An arginine stands out from one helix of this site, offering a binder both a positive charge and a long, greasy stem to lean against. The target is a DICT sensory domain-containing protein from Nocardioides, or possibly one domain of it, and the binder was a 63-residue minibinder.

Target sequence: MPDATPFESLSRHAAVRRSRKADLLSVSRSIELSFMGEGAATVYVCLQHVDFLTATTVRTYDRMARFGTRVHVYGVGVRSRTDLRDLFTLHDVSPRSPLAYEWNVLILGSRVTTALAAREEAPLPGTRGGDADRRFAFLTTTDPHDVRFAAAALSADAFVA

Starting binder: SEEDKKLFKELFEVYSKLFGLLNGDEKKPSPESFKEAFELFKEIFPTKEDIREELKKLKRILQ

Modelled complex:
Amino acid sequence: MPDATPFESLSRHAAVRRSRKADLLSVSRSIELSFMGEGAATVYVCLQHVDFLTATTVRTYDRMARFGTRVHVYGVGVRSRTDLRDLFTLHDVSPRSPLAYEWNVLILGSRVTTALAAREEAPLPGTRGGDADRRFAFLTTTDPHDVRFAAAALSADAFVA
Amino acid sequence: SEEDKKLFKELFEVYSKLFGLLNGDEKKPSPESFKEAFELFKEIFPTKEDIREELKKLKRILQ
């Protein structure tokens, strides 16, 4: 049996909402920025594709790492960023994997757990969309057992290409 | 500038509020957390208009 992705696992336990990428980015920033000054944690980030490893995104997670947080990045082609090997643990994802369509941020802190899990939806017929108009089903949760369970599949390399 | 710092502080406070709602706890921002976020905000939001637009989005999300 293939392991469930974070979105598949967590969507059984949390209400799923929809948003455009632009709004989802703000939710993701809220989670990421709130952990900037926290102590050591482990963060699992699924960002679909290496193209989304922008300078700003790298800077965000690098600032978390300054406080001892370990950062794992999943996406299609992310290992091509050899300049980031000393900052993050990079995990290539097959473009055929359902994980390649997910935007997840899982934070495992000693006192706090938080997750954003999102899956990109197909565009509706007749929809014209740039990147900001891409649609996602998403959820957030702070349930420590659910977040740890979802992260376990990532940490076991279940989706590594 | 002082205007920019005020806007960034408001932005950080709204992000902290959203985070608290997600965690079920009220998490008070620390000066160290704001210091780190402030440097990143200057890169993400190069103009005051960018900051104001993000504040509008966050307030909508918080409804």

Every structure here was computed, and every verdict on binding is a prediction from the modeled interface, with nothing measured. That arginine is the target's Arg29. In the starting model, the binder's first helix lay along target residues 29 to 35, its second reached Thr56, Arg59, Thr60 and Arg63, and its third met Asp23, Ser26 and Arg29. All edits were to the binder.

## Variant 1: Ile44 to Trp

Against the starting design, the Ile44 to Trp variant won on predicted affinity by a wide margin. Ile44, in the second helix, had touched only the target's Thr56. Trp instead lay against Arg29, Glu32 and Thr60, and hydrogen-bonded to Thr60. The broad ring probably filled space between target helices that Ile could not span. Elsewhere, binder Phe12 and Leu40 picked up target Leu33 and Met36 respectively, and binder Asn23 gained a hydrogen bond to Thr140. This became the running best.

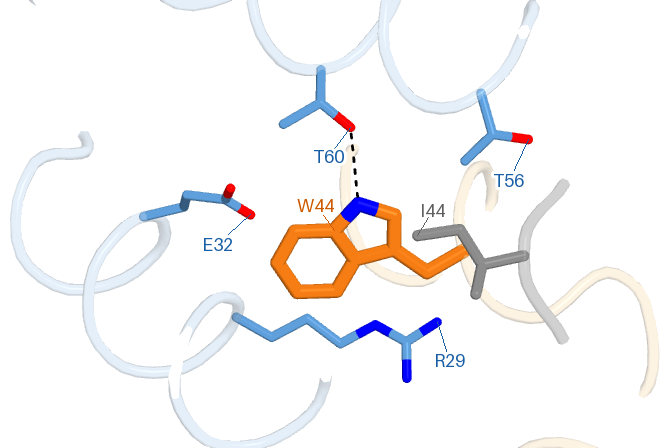
Ile44 to Trp, with the old side chain in gray, the new one in orange, and target Arg29, Glu32, Thr56 and Thr60 in blue. In every panel, a dashed line is a polar contact in that particular model; some don't hold up in repeat predictions, and the text doesn't count them.

## Variant 2: Ile61 to Glu

The next change was Ile61 to Glu, and the predicted outcome for binding was a steep decline. Ile61, in the third helix, had rested against the target's Asp23. The variant could not be docked with confidence, so its contacts are unknown, but repulsion between two neighboring carboxylates is a reasonable guess.

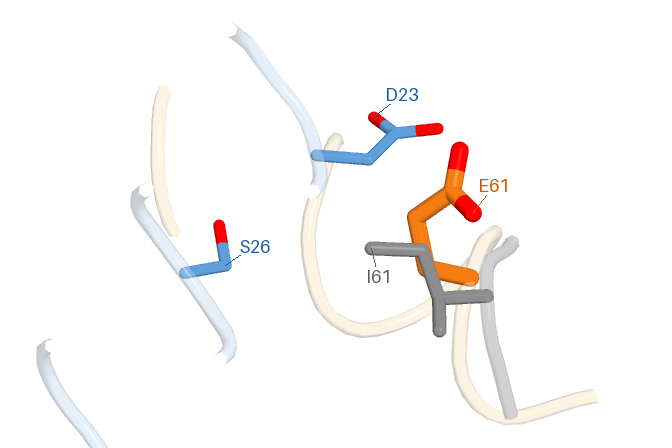
Ile61 to Glu, laid onto the earlier pose, near target Asp23 and Ser26.

## Variant 3: Glu43 to Asp

Predicted affinity after Glu43 to Asp stood far below that of the running best. Glu43, in the second helix, had touched target Thr56 and formed a salt bridge with Arg59. Asp kept that bridge and added one to Arg63, but lost Thr56, while the binder's Glu36 lost its own bridge to Arg63. Charge pairing was evidently not enough. Asp's shorter reach and poorer fit in helices may have mattered more.

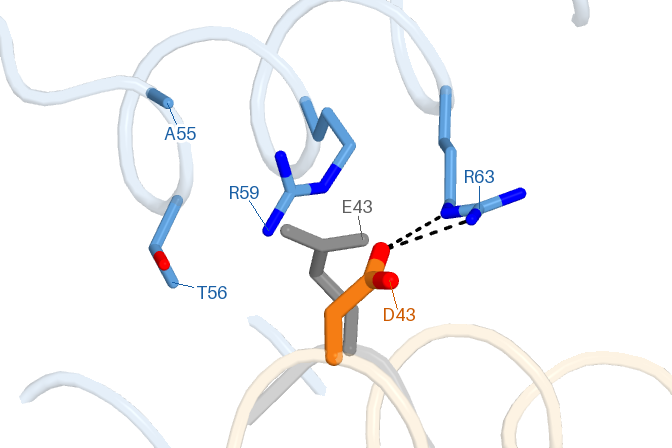
Glu43 to Asp beside target Ala55, Thr56, Arg59 and Arg63.

## Variant 4: Tyr15 to Trp

What Tyr15 to Trp did, basically, was sharply reduce predicted binding. Tyr15, in the first helix, had nestled against the target's Arg29, Ser30 and Leu33. With Trp, no reliable binding pose emerged. The spot may be fitted closely to Tyr's shape and polar tip, neither of which Trp reproduces.

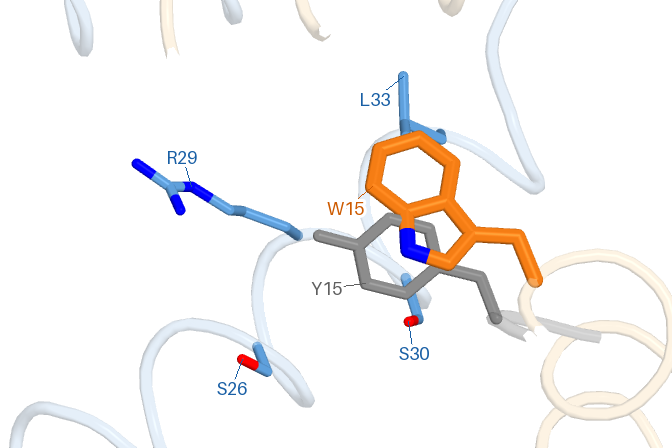
Tyr15 to Trp among target Ser26, Arg29, Ser30 and Leu33.

## Variant 5: Phe45 to Ile

Against the running best, the Phe45 to Ile variant lost heavily on predicted affinity. Phe45, in the loop after the second helix, had leaned on the target's Arg29, and the model could not place the variant reliably. A flat aromatic face suits an arginine in a way that branched Ile cannot copy, though Phe may also have supported the binder's own fold.

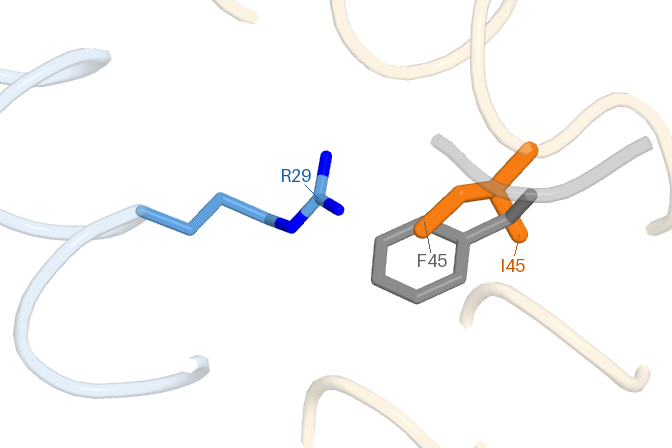
Phe45 to Ile next to target Arg29.

## Variant 6: Glu54 to Thr

With Glu54 changed to Thr, the expected outcome for binding was a large decline. From the third helix, Glu54 had hydrogen-bonded to target Ser26 and formed a salt bridge with Arg29. The variant's placement was uncertain. Thr is short and neutral, so it presumably could not take over that double job.

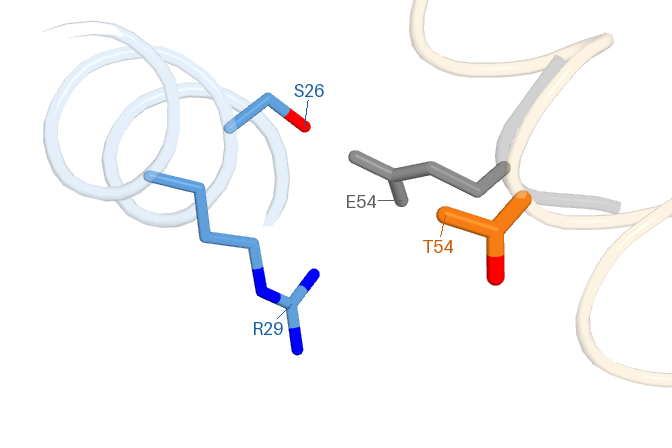
Glu54 to Thr, overlaid on the earlier pose, with target Ser26 and Arg29.

## Variant 7: Phe19 to His

Computed affinity after Phe19 to His fell a long way below that of the running best. Phe19, in the first helix, had covered the target's Ser30, Ile31, Ser34 and Thr114. His retained only Ser34, to which it hydrogen-bonded, and the binder's Phe12 and Lys27 also lost contacts. The new bond was apparently poor compensation for a well-buried nonpolar ring.

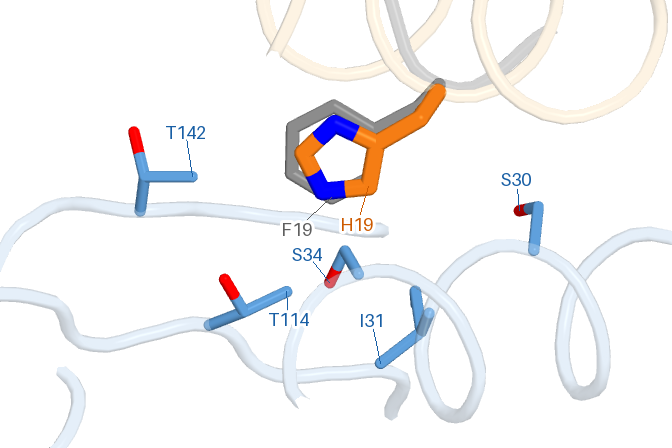
Phe19 to His with target Ser30, Ile31, Ser34, Thr114 and Thr142.

## Variant 8: Leu22 to Ser

Basically, Leu22 to Ser cut predicted binding drastically. Leu22, late in the first helix, had sat against the target's Val27, whereas the Ser variant gave no trustworthy pose. A small polar side chain probably left that hydrophobic surface uncovered.

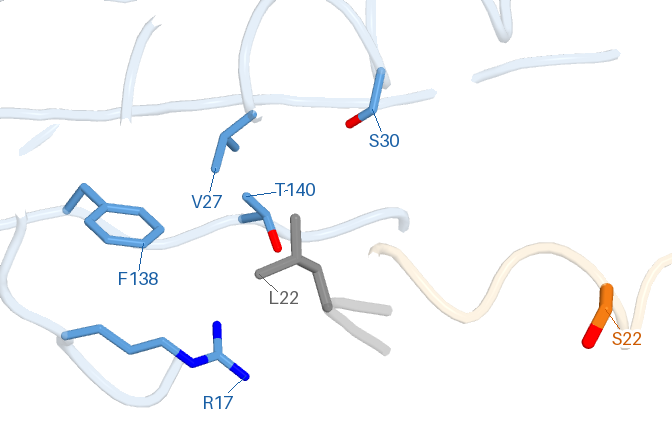
Leu22 to Ser, placed on the earlier pose, with target Arg17, Val27, Ser30, Phe138 and Thr140.

## Variant 9: Leu18 to Met

The Leu18 to Met variant lost to the running best on modeled affinity, and by a lot. Leu18, in the first helix, had touched target Ser30. Met kept this and reached Ser26 and Val27 too, while binder Lys27 and Glu43 came away from Ser34 and Thr56 respectively. These contacts don't readily explain so large a drop, although Met's flexibility may have carried a cost.

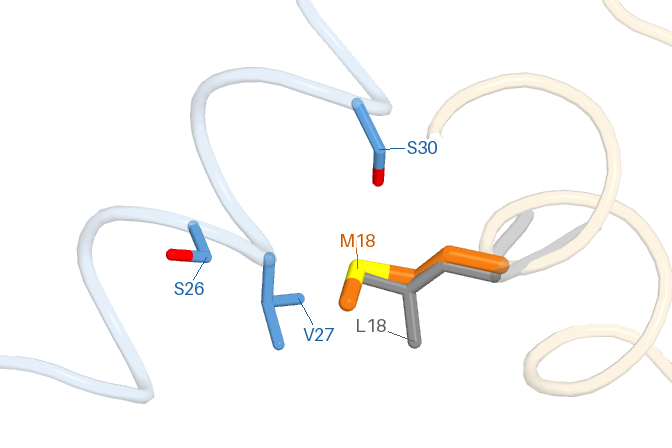
Leu18 to Met alongside target Ser26, Val27 and Ser30.

## Variant 10: Glu43 to Arg

Here the binder's Glu43 became Arg, and the outcome for predicted binding was a severe decline. Glu had touched target Thr56 and paired with Arg59, and the variant had no dependable docking position. The likely problem was a positive charge facing the target's Arg59, with Arg63 close by.

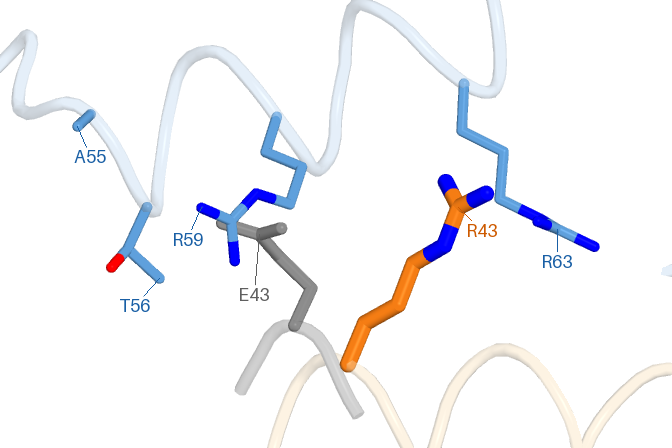
Glu43 to Arg with target Ala55, Thr56, Arg59 and Arg63.

## Variant 11: Leu22 to Gln

Expected affinity after Leu22 to Gln stood far beneath that of the running best. Gln kept Leu's contact with target Val27, hydrogen-bonded to Arg17, and met Thr140 with a backbone hydrogen bond, while binder Lys27 lost Ser34. It looked busier, but burying an amide means stripping water from it. Together with the Ser result, this suggested a preference for a nonpolar side chain.

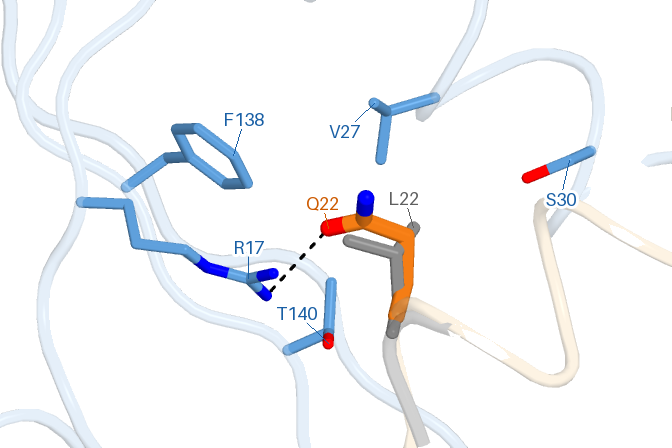
Leu22 to Gln among target Arg17, Val27, Ser30, Phe138 and Thr140.

## Variant 12: Phe12 to Met

What Phe12 to Met did was leave predicted binding about where it was. Phe12, in the first helix, had rested on the target's Leu33, which Met only grazed. Binder Phe19 and Lys27 gained contacts with target Phe35, Lys27 formed a backbone hydrogen bond to Ser34, and Glu43 lost Thr56. Either these shifts balanced out or the ring contributed little. The running best kept Phe.

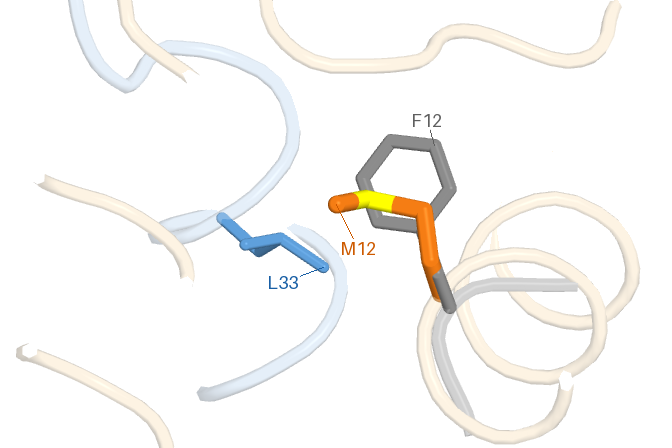
Phe12 to Met near target Leu33.

## Variant 13: Pro29 to Leu

Against the running best, the Pro29 to Leu variant won on predicted affinity. The binder's Pro29, in the loop between the first two helices, had made no lasting contact. Leu reached the target's Leu33 and Ser34, plausibly adding hydrophobic cover, and removing Pro may have let the loop settle differently. Binder Leu22 gained target Phe138, and binder Ser33 hydrogen-bonded to the backbone of target Leu33, although Phe12 and Lys27 gave up contacts. Leu29 was carried forward with Trp44 as the new running best.

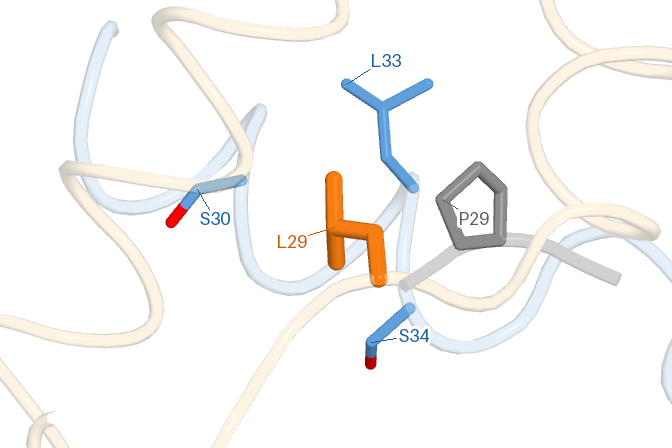
Pro29 to Leu, with the old binder laid onto the new pose, by target Ser30, Leu33 and Ser34.

## Variant 14: Ser33 to Ala

The binder's Ser33 was changed to Ala, and the computed outcome for binding was a sharp decline. From the second helix, Ser had hydrogen-bonded to the backbone of target Leu33 and Met36. Ala still touched Met36 but had no hydroxyl for those bonds. Binder Tyr15 and Leu18 also lost Ser26, and Leu22 lost Phe138, despite a new salt bridge from binder Glu36 to Arg66. That hydroxyl seems to have helped seat the whole binder.

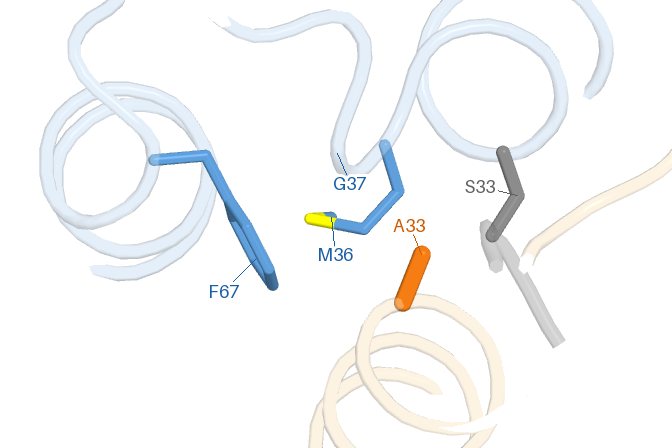
Ser33 to Ala, with the old binder overlaid on the new pose, near target Met36, Gly37 and Phe67.

## Variant 15: Tyr15 to Phe

Modeled affinity after Tyr15 to Phe stood far below that of the running best. Tyr15 had been touching the target's Ser26, Arg29, Ser30 and Leu33, and without its hydroxyl the binder could not be positioned reliably. Given the Trp result too, the position appeared to need Tyr specifically. No hydrogen bond from Tyr to the target was seen, so the contacts leave the reason open.

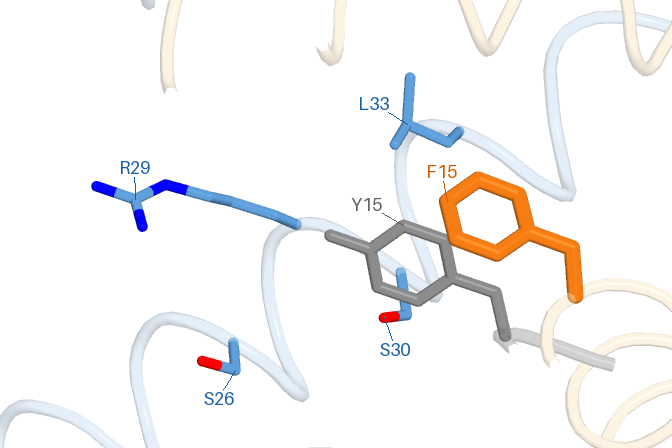
Tyr15 to Phe with target Ser26, Arg29, Ser30 and Leu33.

## Variant 16: Leu22 to Phe

In short, Leu22 to Phe reduced predicted binding. By now Leu22 touched target Arg17, Val27, Phe138 and Thr140, with a backbone hydrogen bond to Thr140, and Phe kept all of this. The contacts therefore don't explain the loss. It was milder than with Ser or Gln on the earlier design, which fits a nonpolar pocket better sized for Leu.

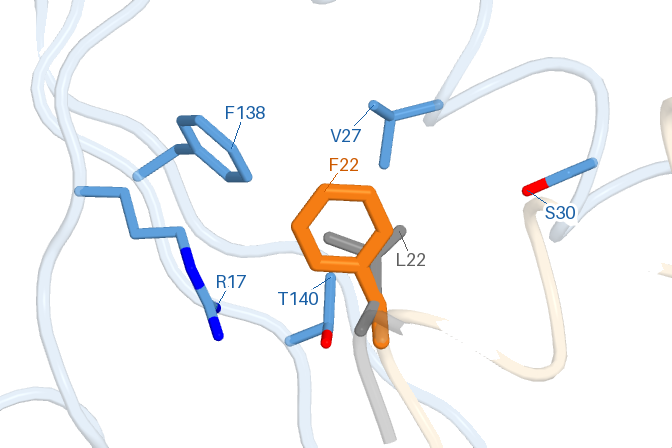
Leu22 to Phe beside target Arg17, Val27, Ser30, Phe138 and Thr140.

## Variant 17: Leu40 to Ser

Set against the running best, the Leu40 to Ser variant lost badly on expected affinity. Leu40, in the second helix, had lain among the target's Met36, Thr60 and Arg63. Ser offered only a hydrogen bond to Arg63, while binder Leu18 lost Ser26 and Asn23 lost its bond to Thr140. Removing the hydrophobic bulk probably left a gap and loosened the fit.

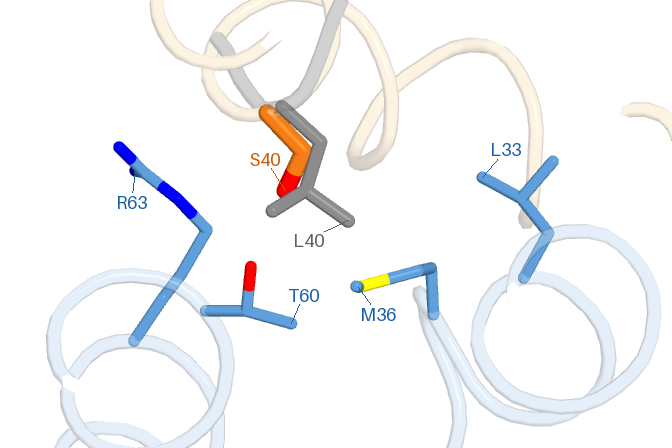
Leu40 to Ser with target Leu33, Met36, Thr60 and Arg63.

## Variant 18: Glu43 to Leu

When Glu43 was changed to Leu, the predicted outcome for binding was essentially no change. Leu gave up the salt bridge to target Arg59 but still leaned on that residue and added Thr56, while binder Ser33 lost its bond to the backbone of target Leu33. Nonpolar contact could apparently stand in for the charge pair, a trade that neither short Asp nor positive Arg was suited to. The running best kept Glu.

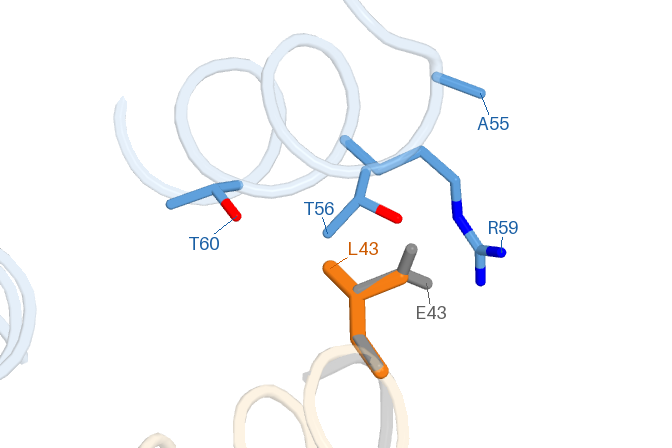
Glu43 to Leu beside target Ala55, Thr56, Arg59 and Thr60.

## What the target wants

The best design overall combined Ile44 to Trp with Pro29 to Leu. It had a confidently modeled interface and was predicted to bind far better than the start.

Final binder: SEEDKKLFKELFEVYSKLFGLLNGDEKKLSPESFKEAFELFKEWFPTKEDIREELKKLKRILQ

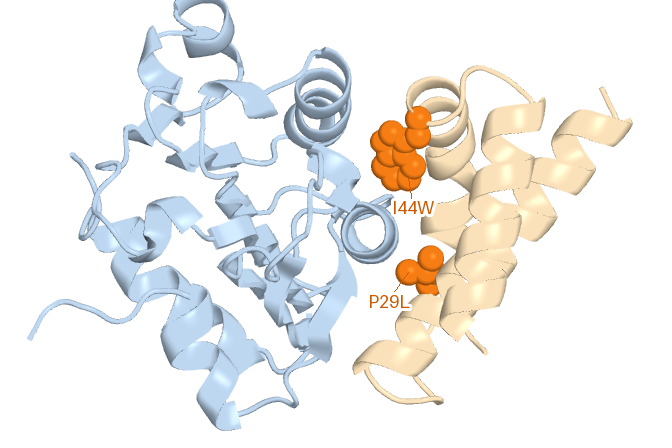
The final complex, with the target in pale blue, the binder in pale orange, and side chains that differ from the start as orange spheres.

The predictions favor surrounding the target's Arg29 with the binder's Tyr15, Trp44 and Phe45, with Glu54 supplying the opposite charge. Trp44 also reaches across to bond with Thr60. They favor nonpolar cover nearby: Leu18 over target Ser30, Phe19 over Ile31 and Ser34, Leu22 by Val27 and Phe138, Leu29 on Leu33, and Leu40 between Met36 and Thr60. The binder's Ser33 is best left with its hydroxyl, which reaches the target backbone. There was some latitude at binder position 12 (Phe or Met) and position 43 (Glu or Leu).

The predictions argue against polar replacements at binder positions 19, 22 and 40, against Trp or Phe in place of Tyr15, and against like charges facing target Asp23 or Arg59. Even the mild-looking Leu18 to Met and Glu43 to Asp were costly in the models, so a similar side chain or an extra contact was no guarantee of better predicted binding.